# Side-chain swaps in an antibody Fv against a helix-turn-helix regulator

The target is a helix-turn-helix transcriptional regulator from Eubacteriales.

Target sequence: MNEFLLKFRKEKKLTQEEFSDLLGITLTYYSKIELGLRNPSYNFLNKFKSAFPNASIDDIFFRQYVHEMCS

Starting Fv, numbered sequentially along each chain: VH: EVQLEESGPELVKPGASVKISCKASGYVFTSYSMNWLRQKPGQGLEWIGWVKGDFTNYNEKFKDKATLTADTSSSIVYMHLSSLTSDDNAVYFCTRSSFAYGFKYWGEGTLLTVSS VL: DILMTQTPLSLPVSLGDQASISCRSSQSLVDDRGNDKLEWYLQKPGQSPTLLIYKADNRASGVPDRFSGSGSGTDFTLKISRVEAEDLGVYYCFQLLNTPYTFGAGTKLEVK

Structure prediction before any mutation:
Amino acid sequence: MNEFLLKFRKEKKLTQEEFSDLLGITLTYYSKIELGLRNPSYNFLNKFKSAFPNASIDDIFFRQYVHEMCS
Amino acid sequence: EVQLEESGPELVKPGASVKISCKASGYVFTSYSMNWLRQKPGQGLEWIGWVKGDFTNYNEKFKDKATLTADTSSSIVYMHLSSLTSDDNAVYFCTRSSFAYGFKYWGEGTLLTVSS
Amino acid sequence: DILMTQTPLSLPVSLGDQASISCRSSQSLVDDRGNDKLEWYLQKPGQSPTLLIYKADNRASGVPDRFSGSGSGTDFTLKISRVEAEDLGVYYCFQLLNTPYTFGAGTKLEVK
Repeated sequence: MNEFLLKFRKEKKLTQEEFSDLLGITLTYYSKIELGLRNPSYNFLNKFKSAFPNASIDDIFFRQYVHEMCS
Repeated sequence: EVQLEESGPELVKPGASVKISCKASGYVFTSYSMNWLRQKPGQGLEWIGWVKGDFTNYNEKFKDKATLTADTSSSIVYMHLSSLTSDDNAVYFCTRSSFAYGFKYWGEGTLLTVSS
Repeated sequence: DILMTQTPLSLPVSLGDQASISCRSSQSLVDDRGNDKLEWYLQKPGQSPTLLIYKADNRASGVPDRFSGSGSGTDFTLKISRVEAEDLGVYYCFQLLNTPYTFGAGTKLEVK
């Protein structure tokens, strides 16, 4: 489960269908990334930045590496 | 009760634009996206896109024809159709999204006639 | 785009007959939770569409039990066990798996 991605989506009050529509990817692909069953690809991260340009990719997808490495 | 009230019929000239509306009541407006669909005379249904607050998603076929907006303070969604031709003659429906349980609530349709 | 093919396009029946309408999608409609994202709608003349079936085989609230949906993946069927006059109109299948969301061309159920 990618808990930060889930939280980001829920704060925007979007369903998985609406969110995957905005990203321009399939529901199945998005759902697997949110469940943590699939890692985000470079192409996914580019689409995410295009749809949500003010979002922090590091905070959503890489927070555990940043925080646990330094803390 | 959930109600979707569309604006009335429109008769417009070729090349003009039109803005049709769908006023929602009976539910938390911001919790659901609103879809727009087109049905040409004697033909089937086509999905145009959805709007939820400032978020929109479009069928690529309609991205240069339709613009969807929402006014959350009044619970109204709008569809702006540009550069109208007789190809745009149709009934336009709004319907509230339910991705899990199907689209149960529909407007009555807005007839658009582009005069020749 | 997911193509939705309905057969037949016209289905003349006598009242009281069973009716069967087929819908085939160009891709599997199964999502990652195992649900078929396929819906059935009835549109009566001069009216808005009415939801009959969601997730391929679930009747919507208030839909009579003479309506049943079946199928999975790419092949789906709507059956009406005993056609009544209020069942006449155009039936559409609709996929809600991926954008653009698409309808079949419709099947007109009419009295022969």

All structures and effects on binding are computational predictions, not measurements.

## 1. Light Y101G

Light Y101G is predicted to be severely damaging. In the parent, the best design so far, this CDR-L3 tyrosine hydrogen-bonds to target Asp21. The mutant cannot be placed reliably on the target, but glycine has no side chain and presumably deprives the carboxylate of a partner.

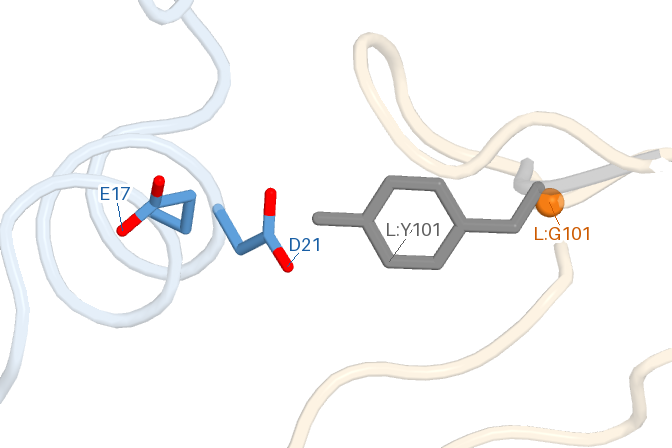
Light Y101G overlaid on the parent's pose near target Glu17 and Asp21, with the old side chain gray, the new residue orange and the target's residues blue. Throughout, dashed lines are the polar contacts of just the one model drawn; the discussion ignores those that don't recur across predictions.

## 2. Heavy F99L

Heavy F99L underperforms the parent in silico. The CDR-H3 phenylalanine rests against target Glu17 and Glu18. Leucine's contacts are uncertain, though a flat ring may cover the glutamates' methylene groups better than a smaller, branched side chain.

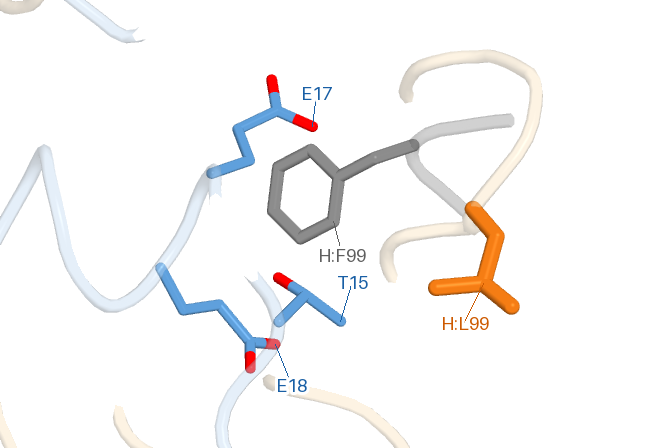
Heavy F99L beside target Thr15, Glu17 and Glu18.

## 3. Heavy S33E

The predicted effect of heavy S33E is strongly negative. The CDR-H1 serine hydrogen-bonds to target Glu18. No dependable pose emerges for the mutant, but a longer, acidic side chain would probably crowd and repel that glutamate.

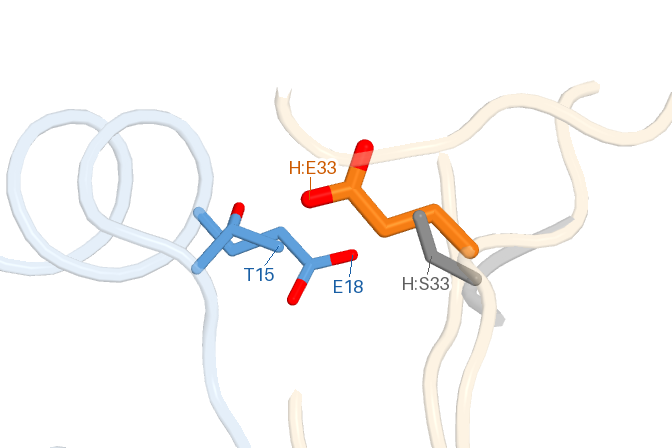
Heavy S33E superimposed on the parent's pose, with target Thr15 and Glu18.

## 4. Light T99S

Light T99S is computed to be unfavorable. The CDR-L3 threonine lies against target Asp21, and serine keeps its hydroxyl but lacks its methyl group. Looser packing could be the cost in this parent, although the mutant's geometry is unresolved.

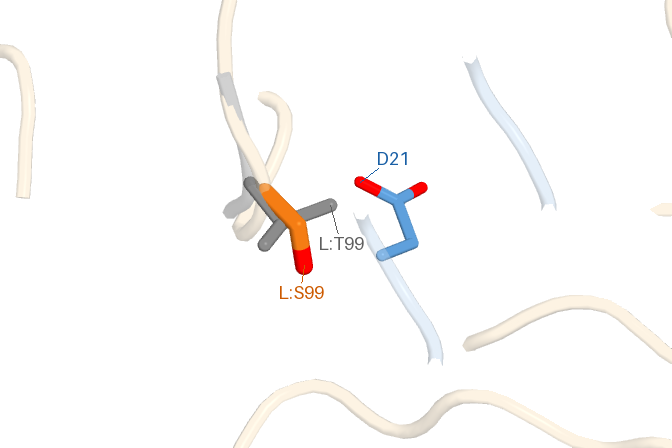
Light T99S next to target Asp21.

## 5. Heavy F55Y and heavy F99D

Together, heavy F55Y and F99D underperform in silico. Heavy Phe55, in CDR-H2, nestles against target Lys12, Leu14, Leu22 and Phe52. Tyrosine would bring a hydroxyl to this largely nonpolar patch, while heavy Asp99 would put an acid beside target Glu17 and Glu18. Either could hurt, and the modelled complex is too uncertain to distinguish them.

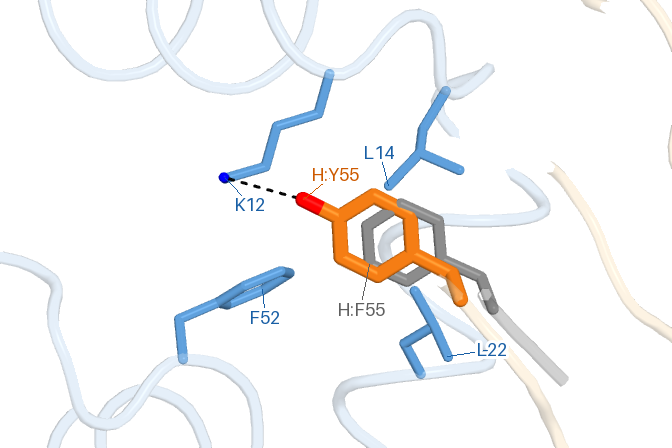
Heavy F55Y among target Lys12, Leu14, Leu22 and Phe52.

## 6. Light K37Y and light L97H

Light K37Y with light L97H has a negative predicted effect. Light Lys37, in CDR-L1, forms a salt bridge with target Glu17, whereas light Leu97, in CDR-L3, has no consistent target partner. Losing the charge pair is a plausible cause, but the swaps are not separated and the mutant's placement is doubtful.

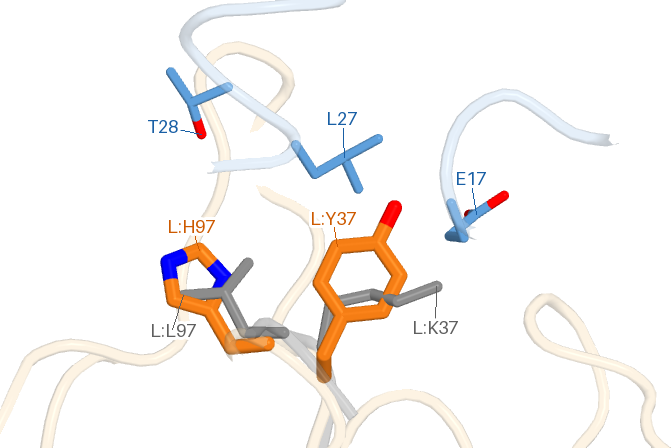
Light K37Y and L97H overlaid on the parent's pose, with target Glu17, Leu27 and Thr28.

## 7. Heavy F55K and light D32S

Heavy F55K plus light D32S is computed to be highly unfavorable. Lysine puts a charge where the ring meets the target's leucine patch. Light Asp32, in CDR-L1, touches target Thr28 and hydrogen-bonds to target Ser31, which a shorter serine might not reach. Both explanations remain open, as the mutant lacks a trustworthy pose.

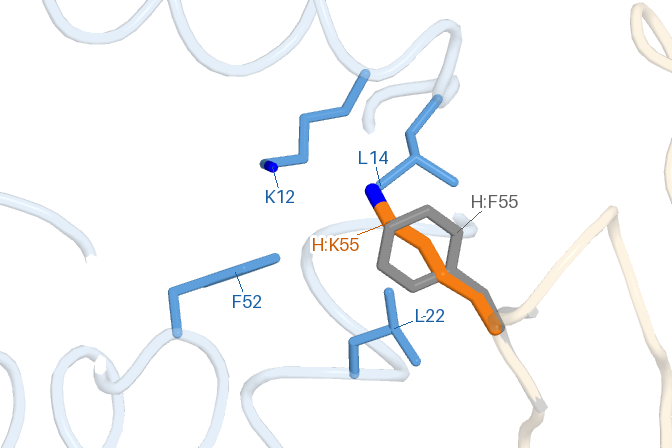
Heavy F55K set onto the parent's pose among target Lys12, Leu14, Leu22 and Phe52.

## 8. Heavy T56K and light D32Q

The mutant carrying heavy T56K and light D32Q outperforms in silico and becomes the parent. Heavy position 56, in CDR-H2, only grazes target Leu22 before and after. Light Gln32 gives up the aspartate's contact with target Thr28 and leans on target Ser31 without the hydrogen bond.

Elsewhere, light Asn98 gains a hydrogen bond to the backbone of target Leu27, and light Tyr101 settles against target Asp21. The benefit may therefore come indirectly through CDR-L3, though neither swap can be credited alone.

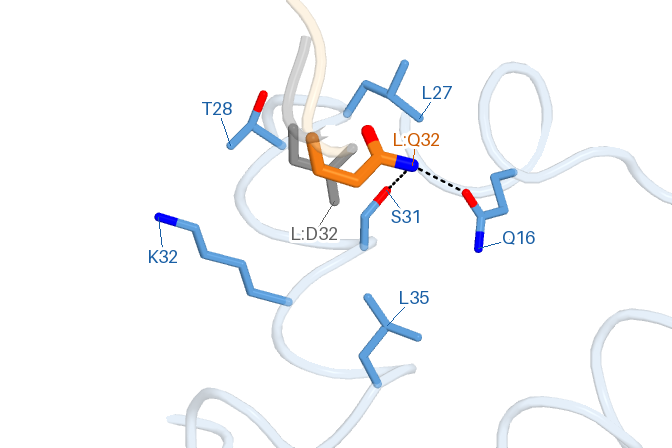
Light D32Q with target Gln16, Leu27, Thr28, Ser31, Lys32 and Leu35.

## 9. Heavy K52W and light Y101H

Combining heavy K52W with light Y101H is predicted to be very damaging. Heavy Lys52, in CDR-H2, lies along target Glu18, forms a salt bridge with it and hydrogen-bonds to the backbone of target Lys13. Bulky, neutral tryptophan cannot supply that charge, and light His101 may fall short of target Asp21. The new contacts cannot be assigned.

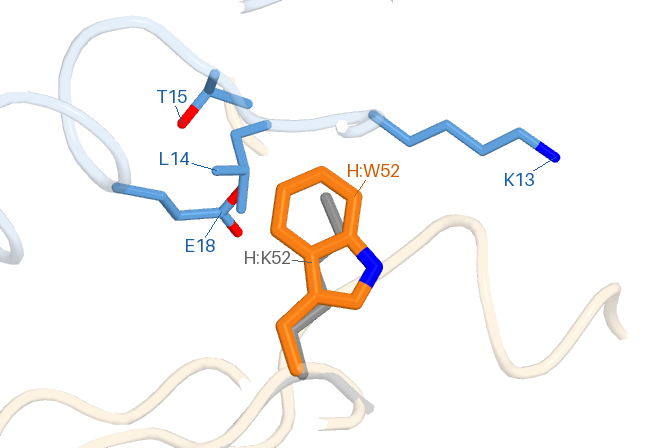
Heavy K52W overlaid on the parent's pose near target Lys13, Leu14, Thr15 and Glu18.

## 10. Heavy F55E

Heavy F55E underperforms by a wide margin in silico. In the current parent, the ring sits against target Lys12, Leu14 and Leu22. Although the mutant's pose is unsettled, this single swap suggests that the patch needs nonpolar cover and accepts a carboxylate poorly, even with a lysine nearby.

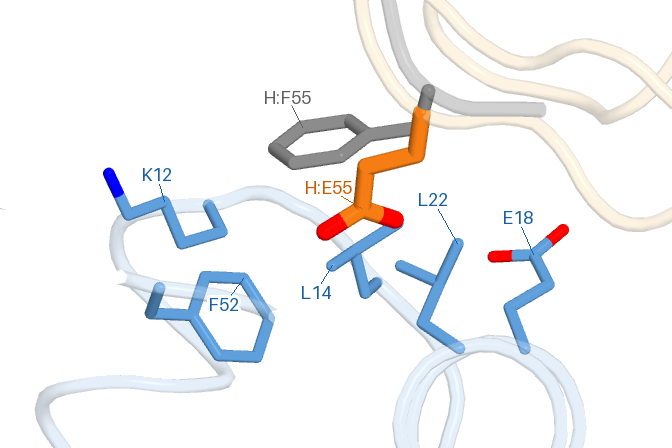
Heavy F55E superimposed on the parent's pose, with target Lys12, Leu14, Glu18, Leu22 and Phe52.

## 11. Light Y101R

The predicted effect of light Y101R is strongly positive, and the swap is carried forward. Tyrosine's hydrogen bond and packing with target Asp21 give way to a salt bridge, while light Gln32 gains contact with target Leu27. Arginine probably suits the site because it retains length and hydrogen-bond donation while adding a charge complementary to the acidic helix.

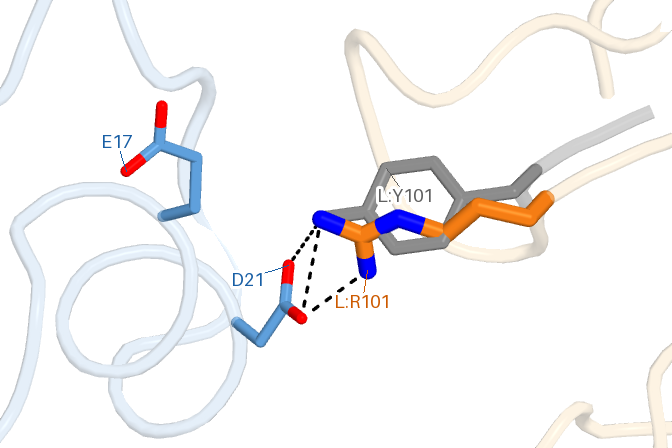
Light Y101R beside target Glu17 and Asp21.

## 12. Heavy K52D and light R33K

Heavy K52D with light R33K is computed to be sharply unfavorable. Heavy Asp52 reverses the charge that pairs with target Glu18, whereas the conservative CDR-L1 swap alters a residue that merely brushes target Gln16. Repulsion seems the likelier cause, but neither a reliable pose nor a single swap confirms it.

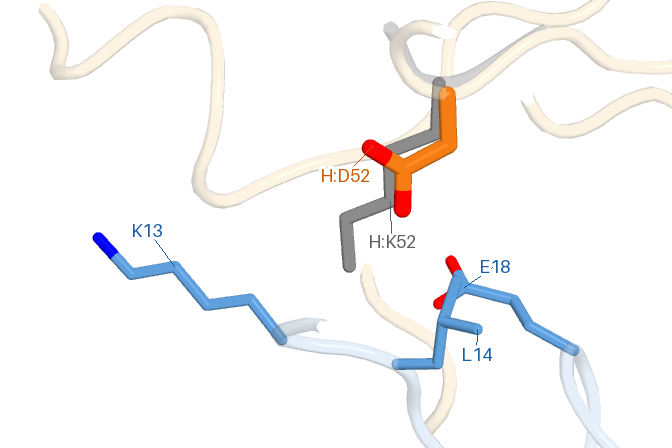
Heavy K52D set onto the parent's pose near target Lys13, Leu14 and Glu18.

## 13. Heavy N57Q and light R101A

Heavy N57Q and light R101A together greatly underperform in silico. Both positions engage target Asp21: heavy Asn57, in CDR-H2, rests on it and hydrogen-bonds to its backbone, while light Arg101 pairs with its charge. Alanine cannot form that salt bridge, and the longer glutamine may misalign the backbone bond, though the resulting arrangement is unclear.

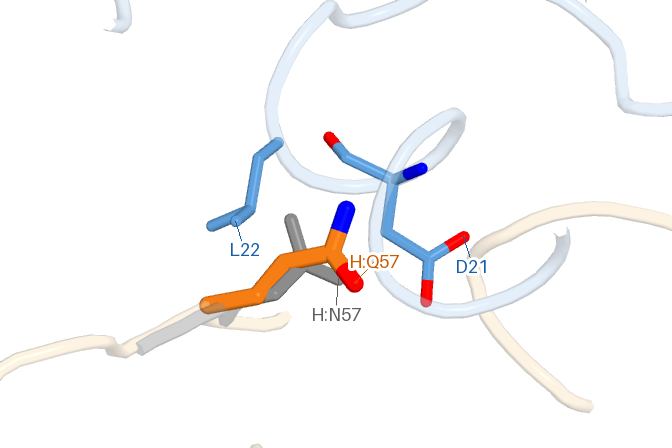
Heavy N57Q overlaid on the parent's pose beside target Asp21 and Leu22.

## 14. Heavy W50R and light D31R

A large negative effect is predicted for heavy W50R with light D31R. Heavy Trp50, in CDR-H2, spans target Glu18, Asp21 and Leu22 and hydrogen-bonds to the aspartate. Light Asp31, in CDR-L1, only skims target Leu27 and Thr28. The mutant has no well-defined pose, and either swap may contribute, but added positive charge apparently cannot replace the indole's broad surface here.

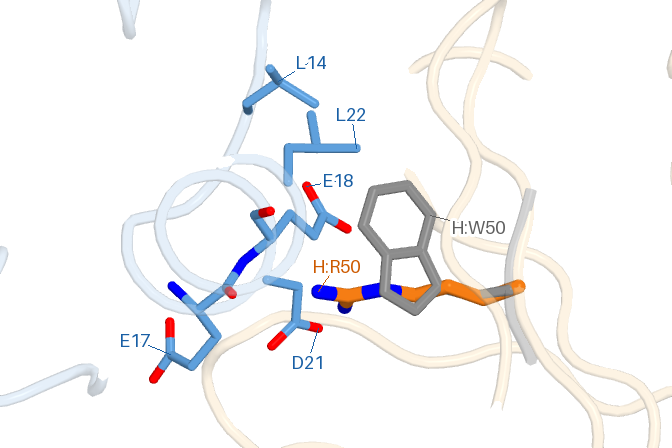
Heavy W50R superimposed on the parent's pose, with target Leu14, Glu17, Glu18, Asp21 and Leu22.

## 15. Heavy S98P

Heavy S98P is predicted to be damaging. The CDR-H3 serine has marginal contact with target Thr15, and proline makes no lasting contact. Neighboring heavy Phe99 loses its packing against target Glu17 and Glu18, and light Gln32 loses a hydrogen bond to target Gln16. Proline's constrained backbone may reshape the loop and displace the phenylalanine.

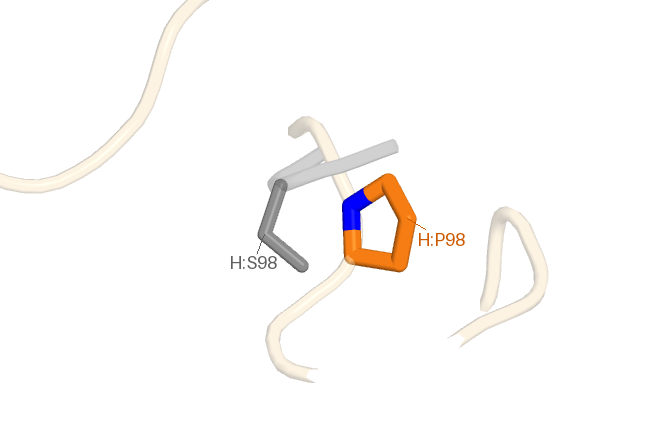
Heavy S98P, with no target residue near enough to be drawn.

## 16. Heavy N57H and light T99S

Heavy N57H with light T99S is predicted to be advantageous, and both swaps are kept. Heavy His57 preserves asparagine's packing and backbone hydrogen bond at target Asp21, which light Ser99 now scarcely reaches. Light Lys37 gains packing against target Glu17, while light Gln32 loses contacts with target Gln16 and Leu27.

These changes do not clearly explain the gain. Light T99S alone is unfavorable in mutant 4, which points to the histidine or the altered background, but heavy N57H is never tested alone.

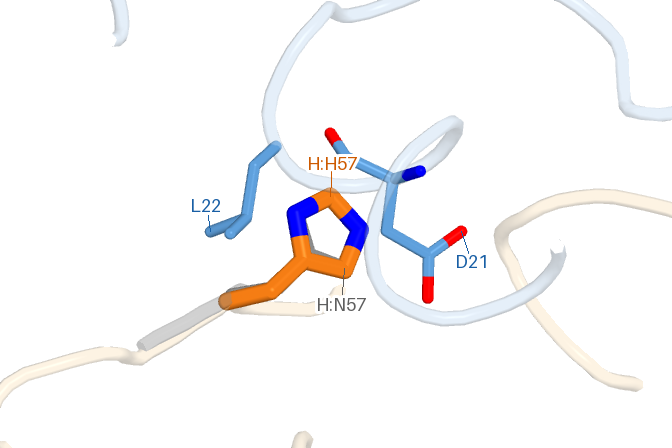
Heavy N57H next to target Asp21 and Leu22.

## The resulting design

Mutant 16 is the best design overall and far outperforms the start in silico, with a confidently modelled interface. It carries heavy T56K and N57H, and light D32Q, T99S and Y101R.

Final sequence: VH: EVQLEESGPELVKPGASVKISCKASGYVFTSYSMNWLRQKPGQGLEWIGWVKGDFKHYNEKFKDKATLTADTSSSIVYMHLSSLTSDDNAVYFCTRSSFAYGFKYWGEGTLLTVSS VL: DILMTQTPLSLPVSLGDQASISCRSSQSLVDQRGNDKLEWYLQKPGQSPTLLIYKADNRASGVPDRFSGSGSGTDFTLKISRVEAEDLGVYYCFQLLNSPRTFGAGTKLEVK

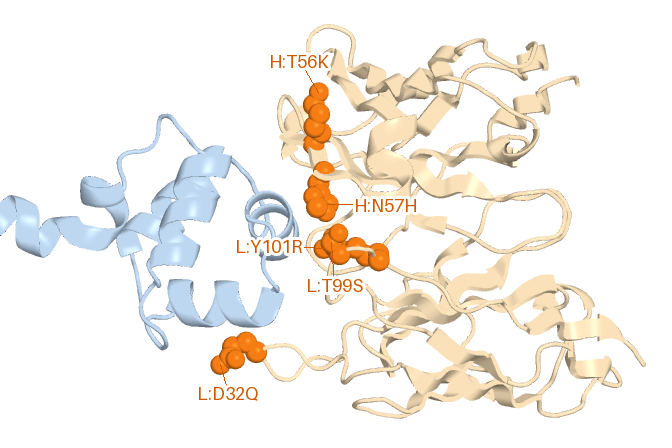
The whole final complex, with the target pale blue, the binder pale orange and side chains that differ from the start as orange spheres.

## What the predictions favor

The predictions favor a binder that surrounds the target's acidic helix with well-placed positive charges: light Lys37 at target Glu17, heavy Lys52 at target Glu18 and, most clearly, light Arg101 at target Asp21. Hydrogen bonds supplement these, from a small serine at heavy 33 to target Glu18, and from heavy His57 and light Asn98 to the target's backbone.

Aromatic side chains supply much of the modelled packing. Heavy Trp50 and Phe99 lie against the same helix, and heavy Phe55 covers the patch around target Leu14 and Leu22.

The predictions argue against acids facing the target's carboxylates, charges on its nonpolar patch, short side chains at light 101 and proline at heavy 98. Preferences drawn only from paired swaps, including heavy Lys56, heavy His57 and light Gln32, remain tentative.